Nanobody substitutions against a bacterial DUF551 domain

The surface we are looking at belongs to a small bacterial DUF551 domain-containing protein. The nanobody covers a patch of short strands and loops, where aromatic, proline and charged side chains lie close together, and reaches across to the C-terminal tail.

The target sequence is: MTDWTNPTRKPRAYEPVTVQTEKGEEFHGLCWSKARGEFIEPISNSSAESVIGKITGWRYPDPEPDQTPAP

The starting nanobody is: QVQLVESGGGLAKPGGSLRLSCVATGTSGRIFLMGWYRQAPGKDRELVAEIISNGIADYADSVKGRFTISRDDAKNAVYLQMSDLKSEDTAVYYCNILIYVRRGGYVEKYEYWGQGTRVTVSS

Predicted starting complex, target first:
Amino acid sequence: MTDWTNPTRKPRAYEPVTVQTEKGEEFHGLCWSKARGEFIEPISNSSAESVIGKITGWRYPDPEPDQTPAP
Amino acid sequence: QVQLVESGGGLAKPGGSLRLSCVATGTSGRIFLMGWYRQAPGKDRELVAEIISNGIADYADSVKGRFTISRDDAKNAVYLQMSDLKSEDTAVYYCNILIYVRRGGYVEKYEYWGQGTRVTVSS
Repeated sequence: MTDWTNPTRKPRAYEPVTVQTEKGEEFHGLCWSKARGEFIEPISNSSAESVIGKITGWRYPDPEPDQTPAP
Repeated sequence: QVQLVESGGGLAKPGGSLRLSCVATGTSGRIFLMGWYRQAPGKDRELVAEIISNGIADYADSVKGRFTISRDDAKNAVYLQMSDLKSEDTAVYYCNILIYVRRGGYVEKYEYWGQGTRVTVSS
């Protein structure tokens, strides 16, 4: 939970991650978009930093059991 | 259930053209990414082209300038216009899609694949 990766290293494209902002807030479910060159919210395909502020760290979330049927 | 149906494969001569189509049905949300992969005999499956929901596309170096990907979100369809075909383009072409769903405080990624359509380029 406290081991954040510096955004100069990018996560795998389009894989959901948790990010931390410069204010120390955490946001889940964001992705690095290779095509846009920025973090995005992938459901809306909207720029993350324009909404939540500067991202200072990211991490892959802990695995969850996949008991939900695919959409 | 989600289903992807590819069409448009077949036989072409070098320098020729083909247009692949893929239609997704059974989806309950917006499709974020649509793409085409290919697998030639004895080789690993490789990305050919992909396009995200705002229309930005990315291509493998081997097809840049010859292939164009496009999407029609009203039809949940993705297309691959292949021009200046070469023998090395011979492969089974697979369509895929990515969908994201928010479940609780998290986002889940789902990936679906078609059954493939064969493209053969020979003199």

Residues are numbered sequentially along each chain, with no antibody numbering scheme. Every structure and outcome here is a computer prediction, untested by experiment. All substitutions are in the nanobody, mostly in its binding loops, CDR1 to CDR3. Each mutant is built on and compared with the current lead, which at first is the starting design.

1. We begin with p.Glu50Gln + p.Ile52Phe + p.Tyr100Gln + p.Arg102Tyr, and the predicted effect is strongly negative. In the lead, CDR2's Glu50 and CDR3's Arg102 form salt bridges with target Lys34 and Glu41, while Ile52 and Tyr100 rest on target Tyr14. The mutant gives up both charges and cannot be placed reliably, so we cannot single out a cause.

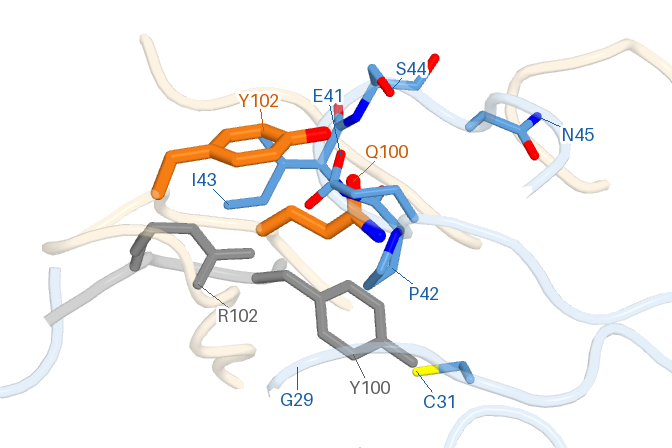
The substitutions p.Tyr100Gln + p.Arg102Tyr are laid onto the earlier pose near target Cys31, Glu41 and Pro42, with old side chains gray, new ones orange and target residues blue. Dashes in these pictures mark polar contacts in a single prediction; the text goes by what most predictions agree on, which may be fewer bonds.

2. The CDR3 substitution p.Glu108Thr is predicted to improve binding. Neither side chain holds a steady contact with the target, so contacts do not explain the gain. Possibly it helps to remove a negative charge near the target's acidic tail. This mutant becomes the current lead.

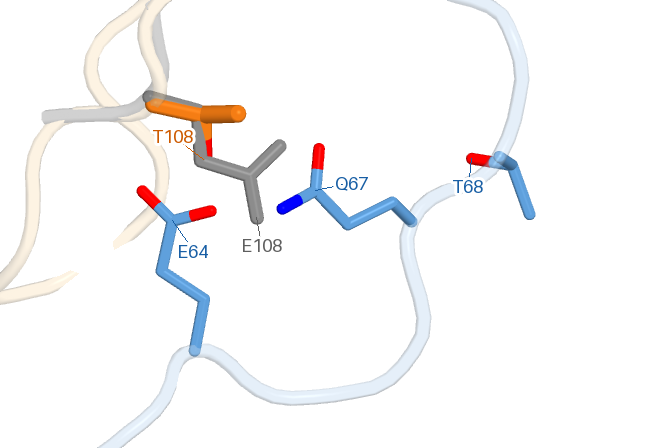
Position 108 is shown for p.Glu108Thr, with target Glu64, Gln67 and Thr68.

3. With p.Tyr100Met in CDR3, predicted binding is essentially unchanged. Tyrosine hydrogen-bonds to the backbone of target Tyr14 and lies against Tyr14, Pro16, Cys31 and Pro42. Methionine keeps only the packing on Tyr14 and Pro42, while other contacts shift, with binder Arg102 reaching target Gly29 and Ile43. The hydrogen bond seems dispensable, but we keep the lead.

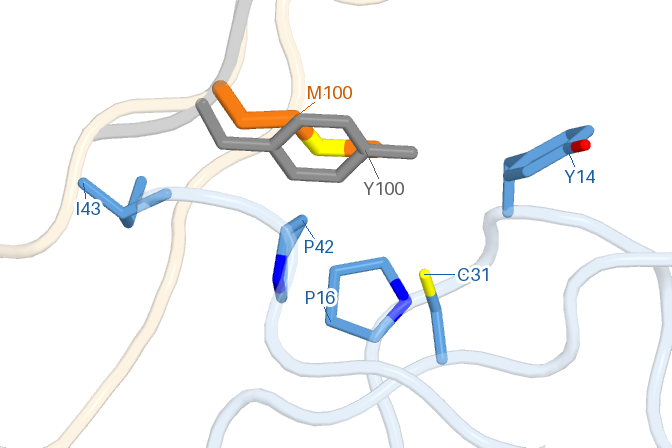
Here p.Tyr100Met appears among target Tyr14, Pro16, Cys31 and Pro42.

4. The mutant p.Ile52Thr + p.Ile99Tyr + p.Lys109Ala + p.Glu111Asp is far less likely to bind, by the model. In the lead, Ile52 nestles against target Tyr14, Ala35 and Arg36. In CDR3, Ile99 meets target Pro71, Lys109 pairs with target Glu15, and Glu111 has no lasting partner. No dependable complex emerges, perhaps because nonpolar packing and a salt bridge go together.

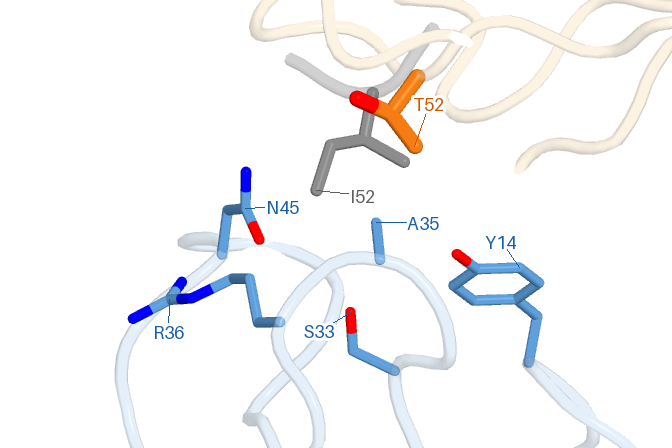
This view places p.Ile52Thr beside target Tyr14, Ala35 and Arg36.

5. For p.Tyr100His, the predicted effect is large and negative. Histidine preserves the hydrogen bond to the target's Tyr14 backbone, yet packs only on Pro42. Methionine lost that bond at no net cost, so I infer that this site values nonpolar contact more, and that the smaller, polar ring supplies too little.

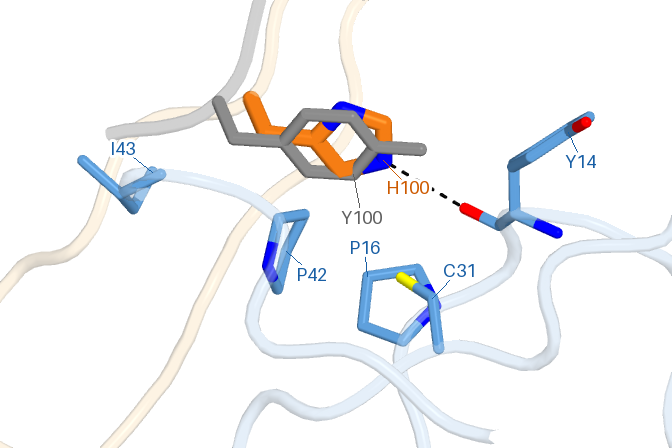
Target Tyr14, Pro16, Cys31 and Pro42 surround p.Tyr100His.

6. Next, p.Leu33Glu + p.Asp58Glu + p.Ile99Ser + p.Val107Tyr is predicted to impair binding severely. In the lead, CDR1's Leu33 touches target Tyr14, CDR2's Asp58 pairs with Lys34, and Ile99 and Val107 sit against Pro71 and Gly29. The mutant's placement is uncertain. Putting polar groups at nonpolar contacts could be costly, as could crowding position 107.

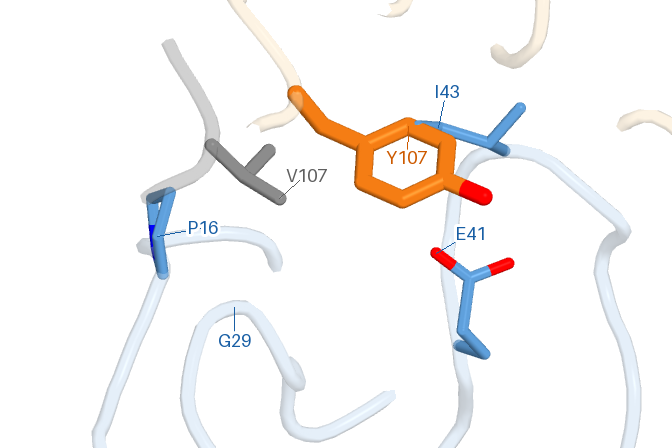
The substitution p.Val107Tyr is laid onto the earlier pose near target Pro16, Gly29 and Ile43.

7. With p.Asp58Tyr in CDR2, the nanobody is less likely to bind, by the model. The salt bridge to target Lys34 gives way to ring packing on Lys34 and Ala35, and binder Tyr100 loses touch with target Cys31. The bulky ring may be an awkward fit that does not repay the lost charge pair.

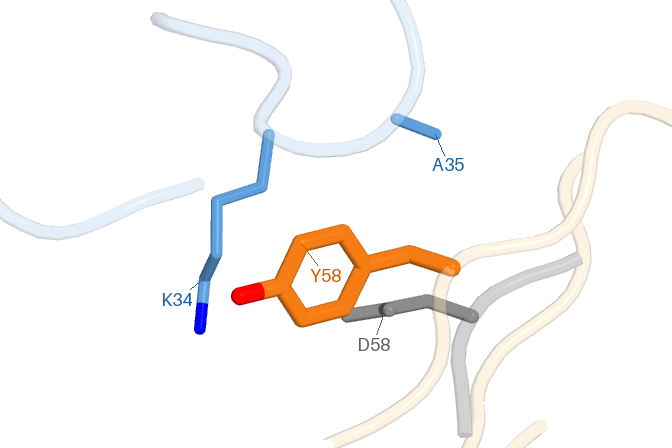
Target Lys34 and Ala35 are drawn beside p.Asp58Tyr.

8. The predicted effect of p.Ile52Ala + p.Tyr106Phe + p.Val107Ser + p.Tyr110Ile is sharply negative. In the lead, CDR3's Tyr106 meets target Pro65, and Tyr110 hydrogen-bonds to the Thr68 backbone while covering Ala70 and Pro71. Ile52 and Val107 provide the packing we have already seen. Every substitution trims a contacting side chain, which may together explain why the model finds no settled arrangement.

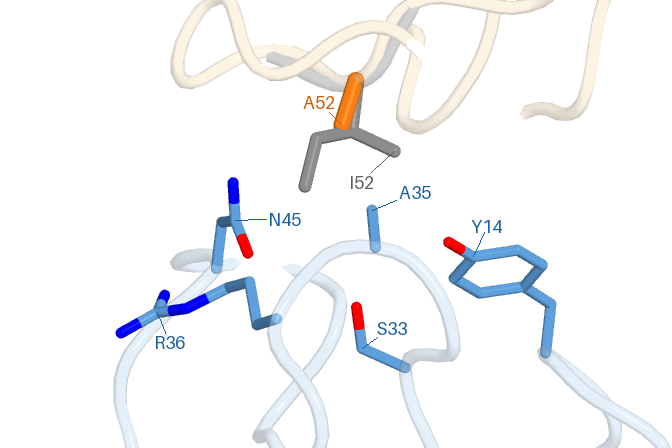
Laid onto the earlier pose, p.Ile52Ala is shown with target Tyr14, Ala35 and Arg36.

9. In CDR1, p.Phe32Trp is predicted to impair binding greatly. Phenylalanine fits among target Tyr14, Ile40, Pro42 and Asn45. With tryptophan, the model has no trustworthy complex to offer, which suggests that the space is too tight for the larger ring.

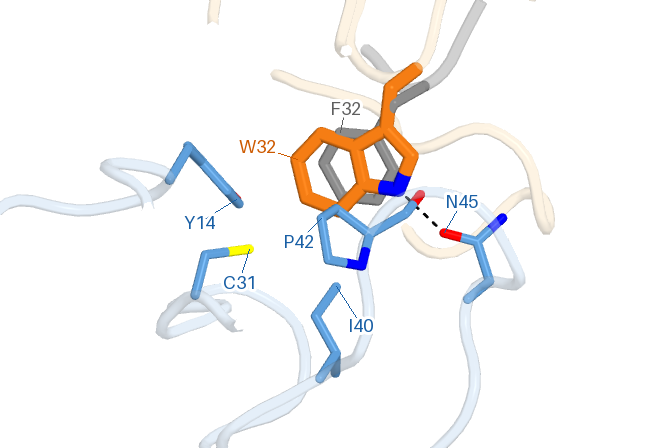
We see p.Phe32Trp amid target Tyr14, Ile40, Pro42 and Asn45.

10. The CDR2 mutant p.Ile56Phe is less likely to bind, by the model. Isoleucine touches target Ala35, and phenylalanine reaches both Ala35 and Arg36. However, binder Ile52 loses its own contact with Ala35, so the ring may be gaining ground at its neighbor's expense.

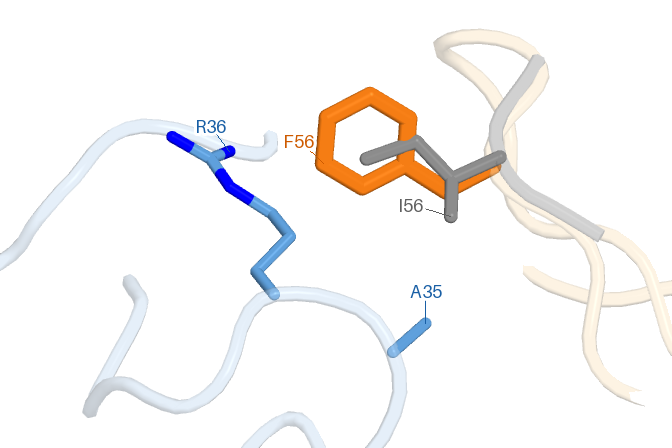
The close-up shows p.Ile56Phe with target Ala35 and Arg36.

11. For p.Ile99Val + p.Tyr100Phe + p.Val107Ala + p.Lys109Ala, all in CDR3, the predicted effect is heavily negative. Side chains that meet target Pro71, Tyr14 and Gly29 all shrink, and the charge that pairs with Glu15 disappears. The model cannot position this mutant with confidence, and the combination hides each substitution's share.

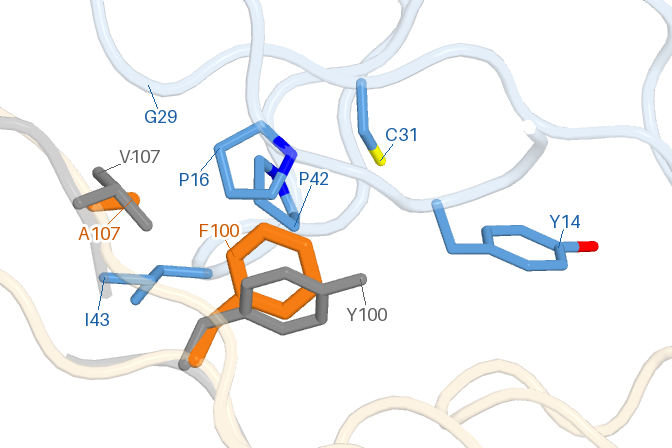
The pair p.Tyr100Phe + p.Val107Ala is drawn with target Tyr14, Pro16, Gly29 and Pro42.

12. Taken alone, p.Tyr100Phe is predicted to improve binding. The hydrogen bond and the contact with target Cys31 go, but the ring still packs on Tyr14, Pro16 and Pro42. Together with methionine and histidine, this points to a site that prefers a fully nonpolar ring. This mutant is now the current lead.

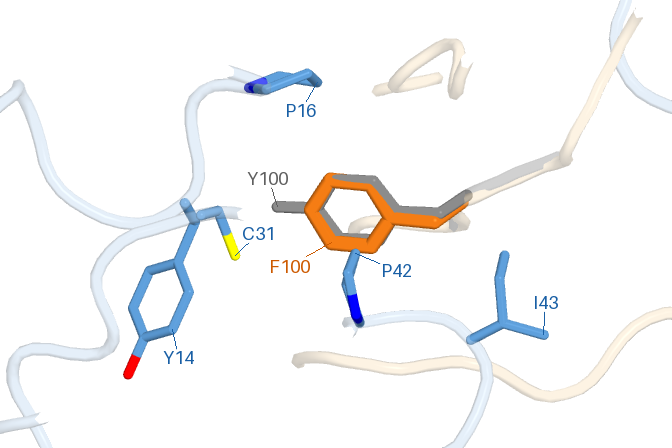
Target Tyr14, Pro16 and Pro42 frame p.Tyr100Phe.

13. The mutant p.Ser28Val + p.Ile52Leu + p.Leu98Ile + p.Tyr112Met is much less likely to bind, by the model. Leu52 keeps target Tyr14 and Arg36 but misses Ala35, and Ile98 only grazes Tyr14, where leucine packed against it. Positions 28 in CDR1 and 112 in CDR3 lose faint contacts with the tail. Side-chain branching may matter around Tyr14, although no substitution is isolated.

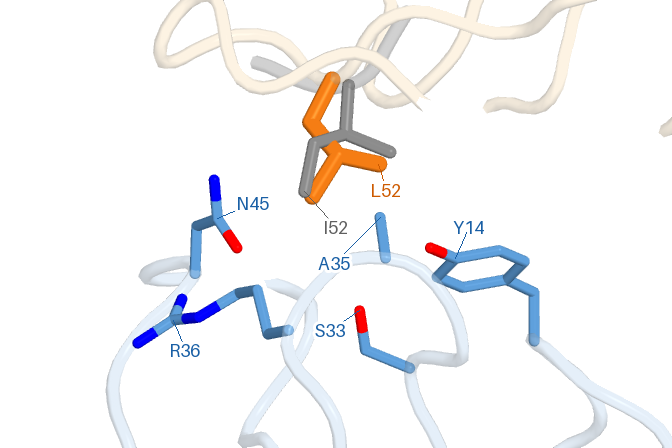
Here p.Ile52Leu is seen against target Tyr14, Ala35 and Arg36.

14. On its own, p.Val107Ala has a strongly negative predicted effect. Valine lies against target Gly29, and alanine touches both Gly29 and Ile43, so the contacts do not account for the drop. Valine may fill the space better or steady CDR3. This substitution could also underlie some of the loss in mutant 11.

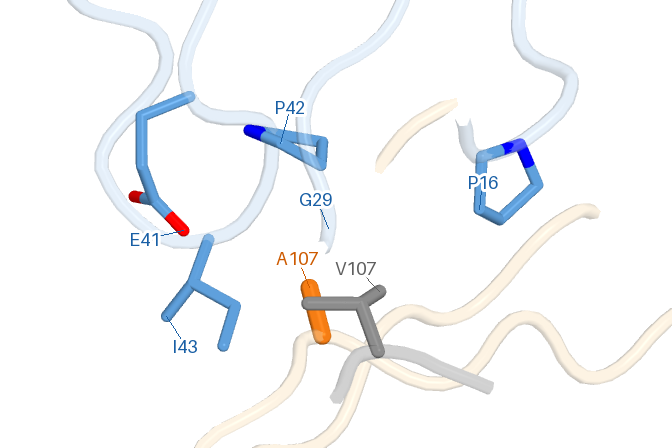
The view of p.Val107Ala includes target Pro16, Gly29 and Ile43.

15. In CDR3, p.Tyr106Phe makes no appreciable difference to predicted binding. Either ring rests on target His28, so the hydroxyl appears to contribute little. The current lead keeps its tyrosine.

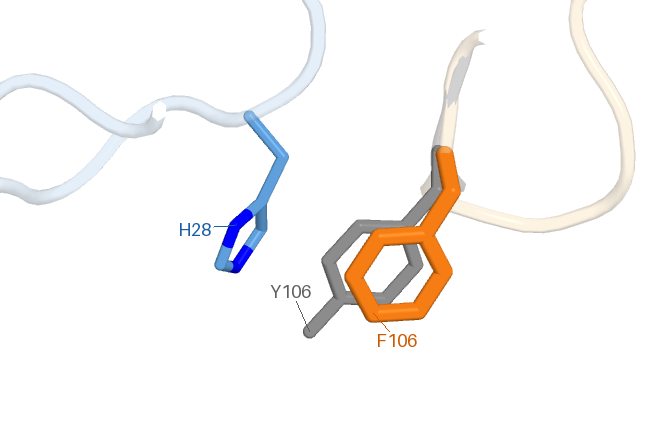
Target His28 is drawn next to p.Tyr106Phe.

16. The substitution p.Val101Tyr, also in CDR3, is predicted to impair binding. Valine brushes target Ile43 and Pro71, whereas tyrosine brushes only Ile43, and binder Tyr106 comes away from target His28. The added bulk may disturb the loop without finding a useful partner.

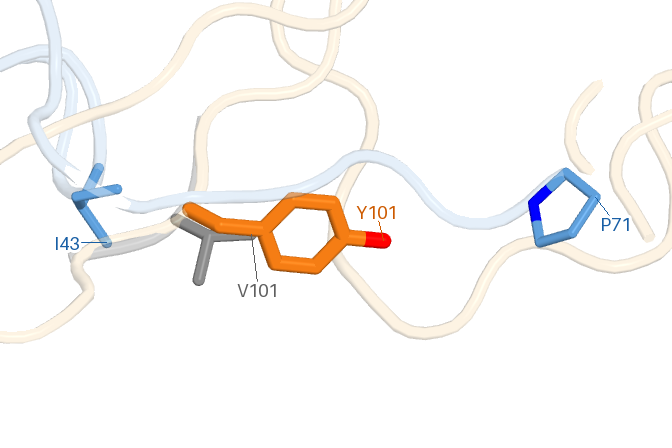
We see p.Val101Tyr with target Ile43 and Pro71.

17. With p.Tyr110Arg, the nanobody is far less likely to bind, by the model. Tyrosine hydrogen-bonds to the backbone of target Thr68 and lies along Pro69 and Ala70. Arginine makes no lasting contact, and binder Tyr106 again leaves target His28. This uncharged end of the tail seems to want a flat ring to rest on.

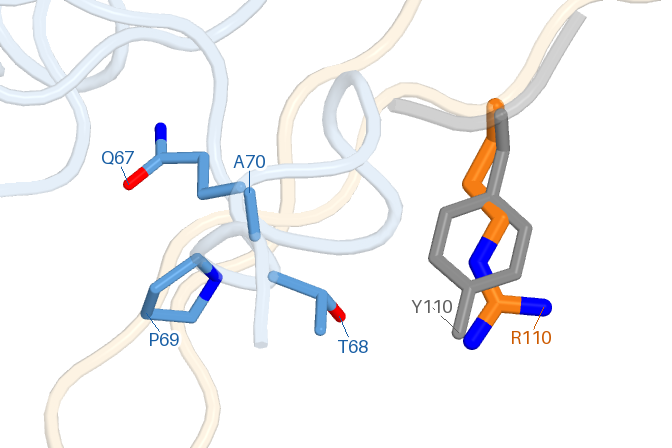
Target Thr68, Pro69 and Ala70 accompany p.Tyr110Arg.

18. The predicted effect of p.Gly29Arg + p.Asp58Gln + p.Gly105Pro + p.Thr108Arg is positive. In CDR1, Arg29 reaches target Pro71, where glycine had no steady contact. Gln58 trades the Lys34 salt bridge for packing on Ala35. Pro105 skims target His28, as glycine did, and now Gly29 too, and may stiffen CDR3. Arg108 pairs with target Glu64, where threonine touched Gln67. Elsewhere, binder Arg30 gains a hydrogen bond to the target's Ile43 backbone, and Tyr112 settles against Pro71. We cannot divide the credit, and all four substitutions enter the current lead.

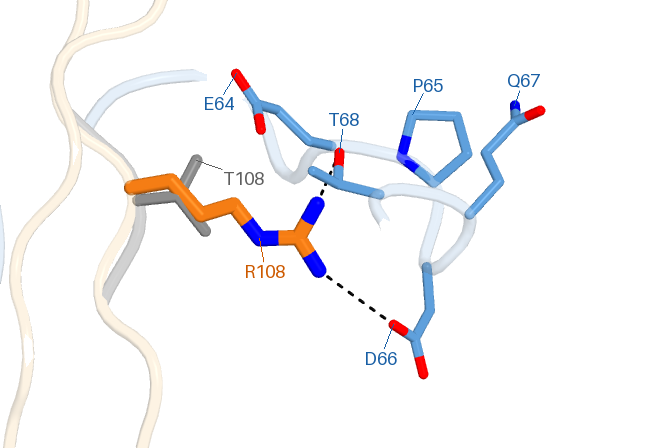
The substitution p.Thr108Arg is shown beside target Glu64, Asp66 and Gln67.

19. The CDR3 substitution p.Tyr110Leu is predicted to impair binding. Tyrosine covers target Pro69, Ala70 and Pro71, while leucine holds none of them, and binder Arg29, Ile99 and Tyr112 all lose Pro71. Nonpolar character alone seems insufficient, and the ring may be organizing the tail for its neighbors.

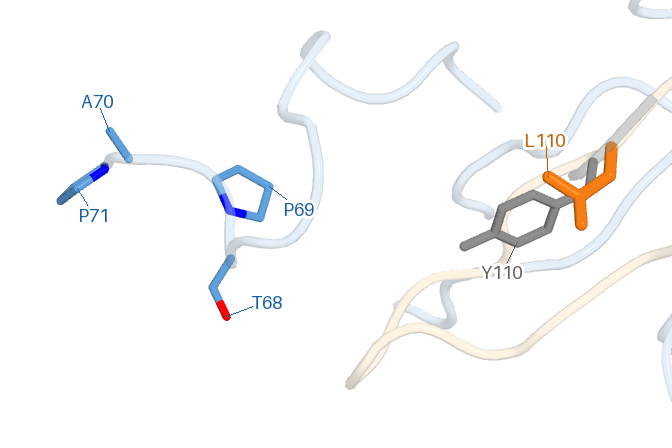
Target Pro69, Ala70 and Pro71 are drawn with p.Tyr110Leu.

The best design overall is mutant 18, which differs from the start by p.Gly29Arg + p.Asp58Gln + p.Tyr100Phe + p.Gly105Pro + p.Glu108Arg. By the model, it is far more likely to bind than the starting nanobody, and its interface is confidently predicted.

Its sequence is: QVQLVESGGGLAKPGGSLRLSCVATGTSRRIFLMGWYRQAPGKDRELVAEIISNGIAQYADSVKGRFTISRDDAKNAVYLQMSDLKSEDTAVYYCNILIFVRRGPYVRKYEYWGQGTRVTVSS

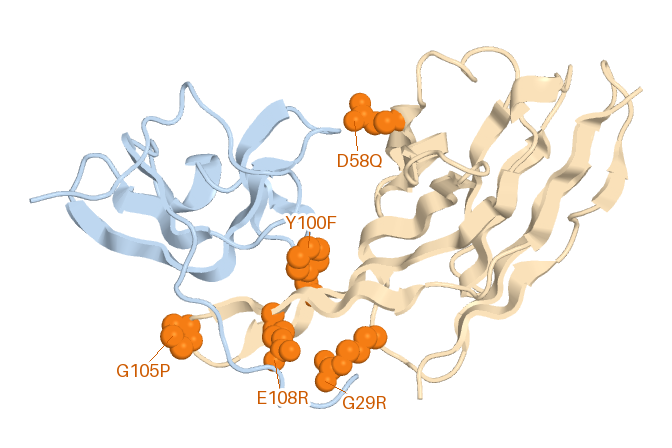
The final complex shows the target in pale blue and the binder in pale orange, with side chains that differ from the start as orange spheres.

So what does this target want? The predictions favor close, nonpolar packing around its Tyr14, Pro16 and Pro42, supplied by binder Phe32 and Phe100. Leu33 and Ile52 join them on Tyr14, though neither is tested alone. They also favor valine at binder position 107, against target Gly29, and tyrosine at 110, along the end of the tail. At 106, either tyrosine or phenylalanine serves.

Around that core, the best model sets binder Arg102, Arg108 and Lys109 against target Glu41, Glu64 and Glu15. The value of each pair is not isolated, and the bridge from binder position 58 to target Lys34 can be given up, at least alongside other changes.

The predictions argue against histidine at binder position 100, alanine at 107, and arginine or leucine at 110. They also discourage larger aromatic side chains at 32, 56, 58 and 101, where a good fit appears to count for more than added bulk.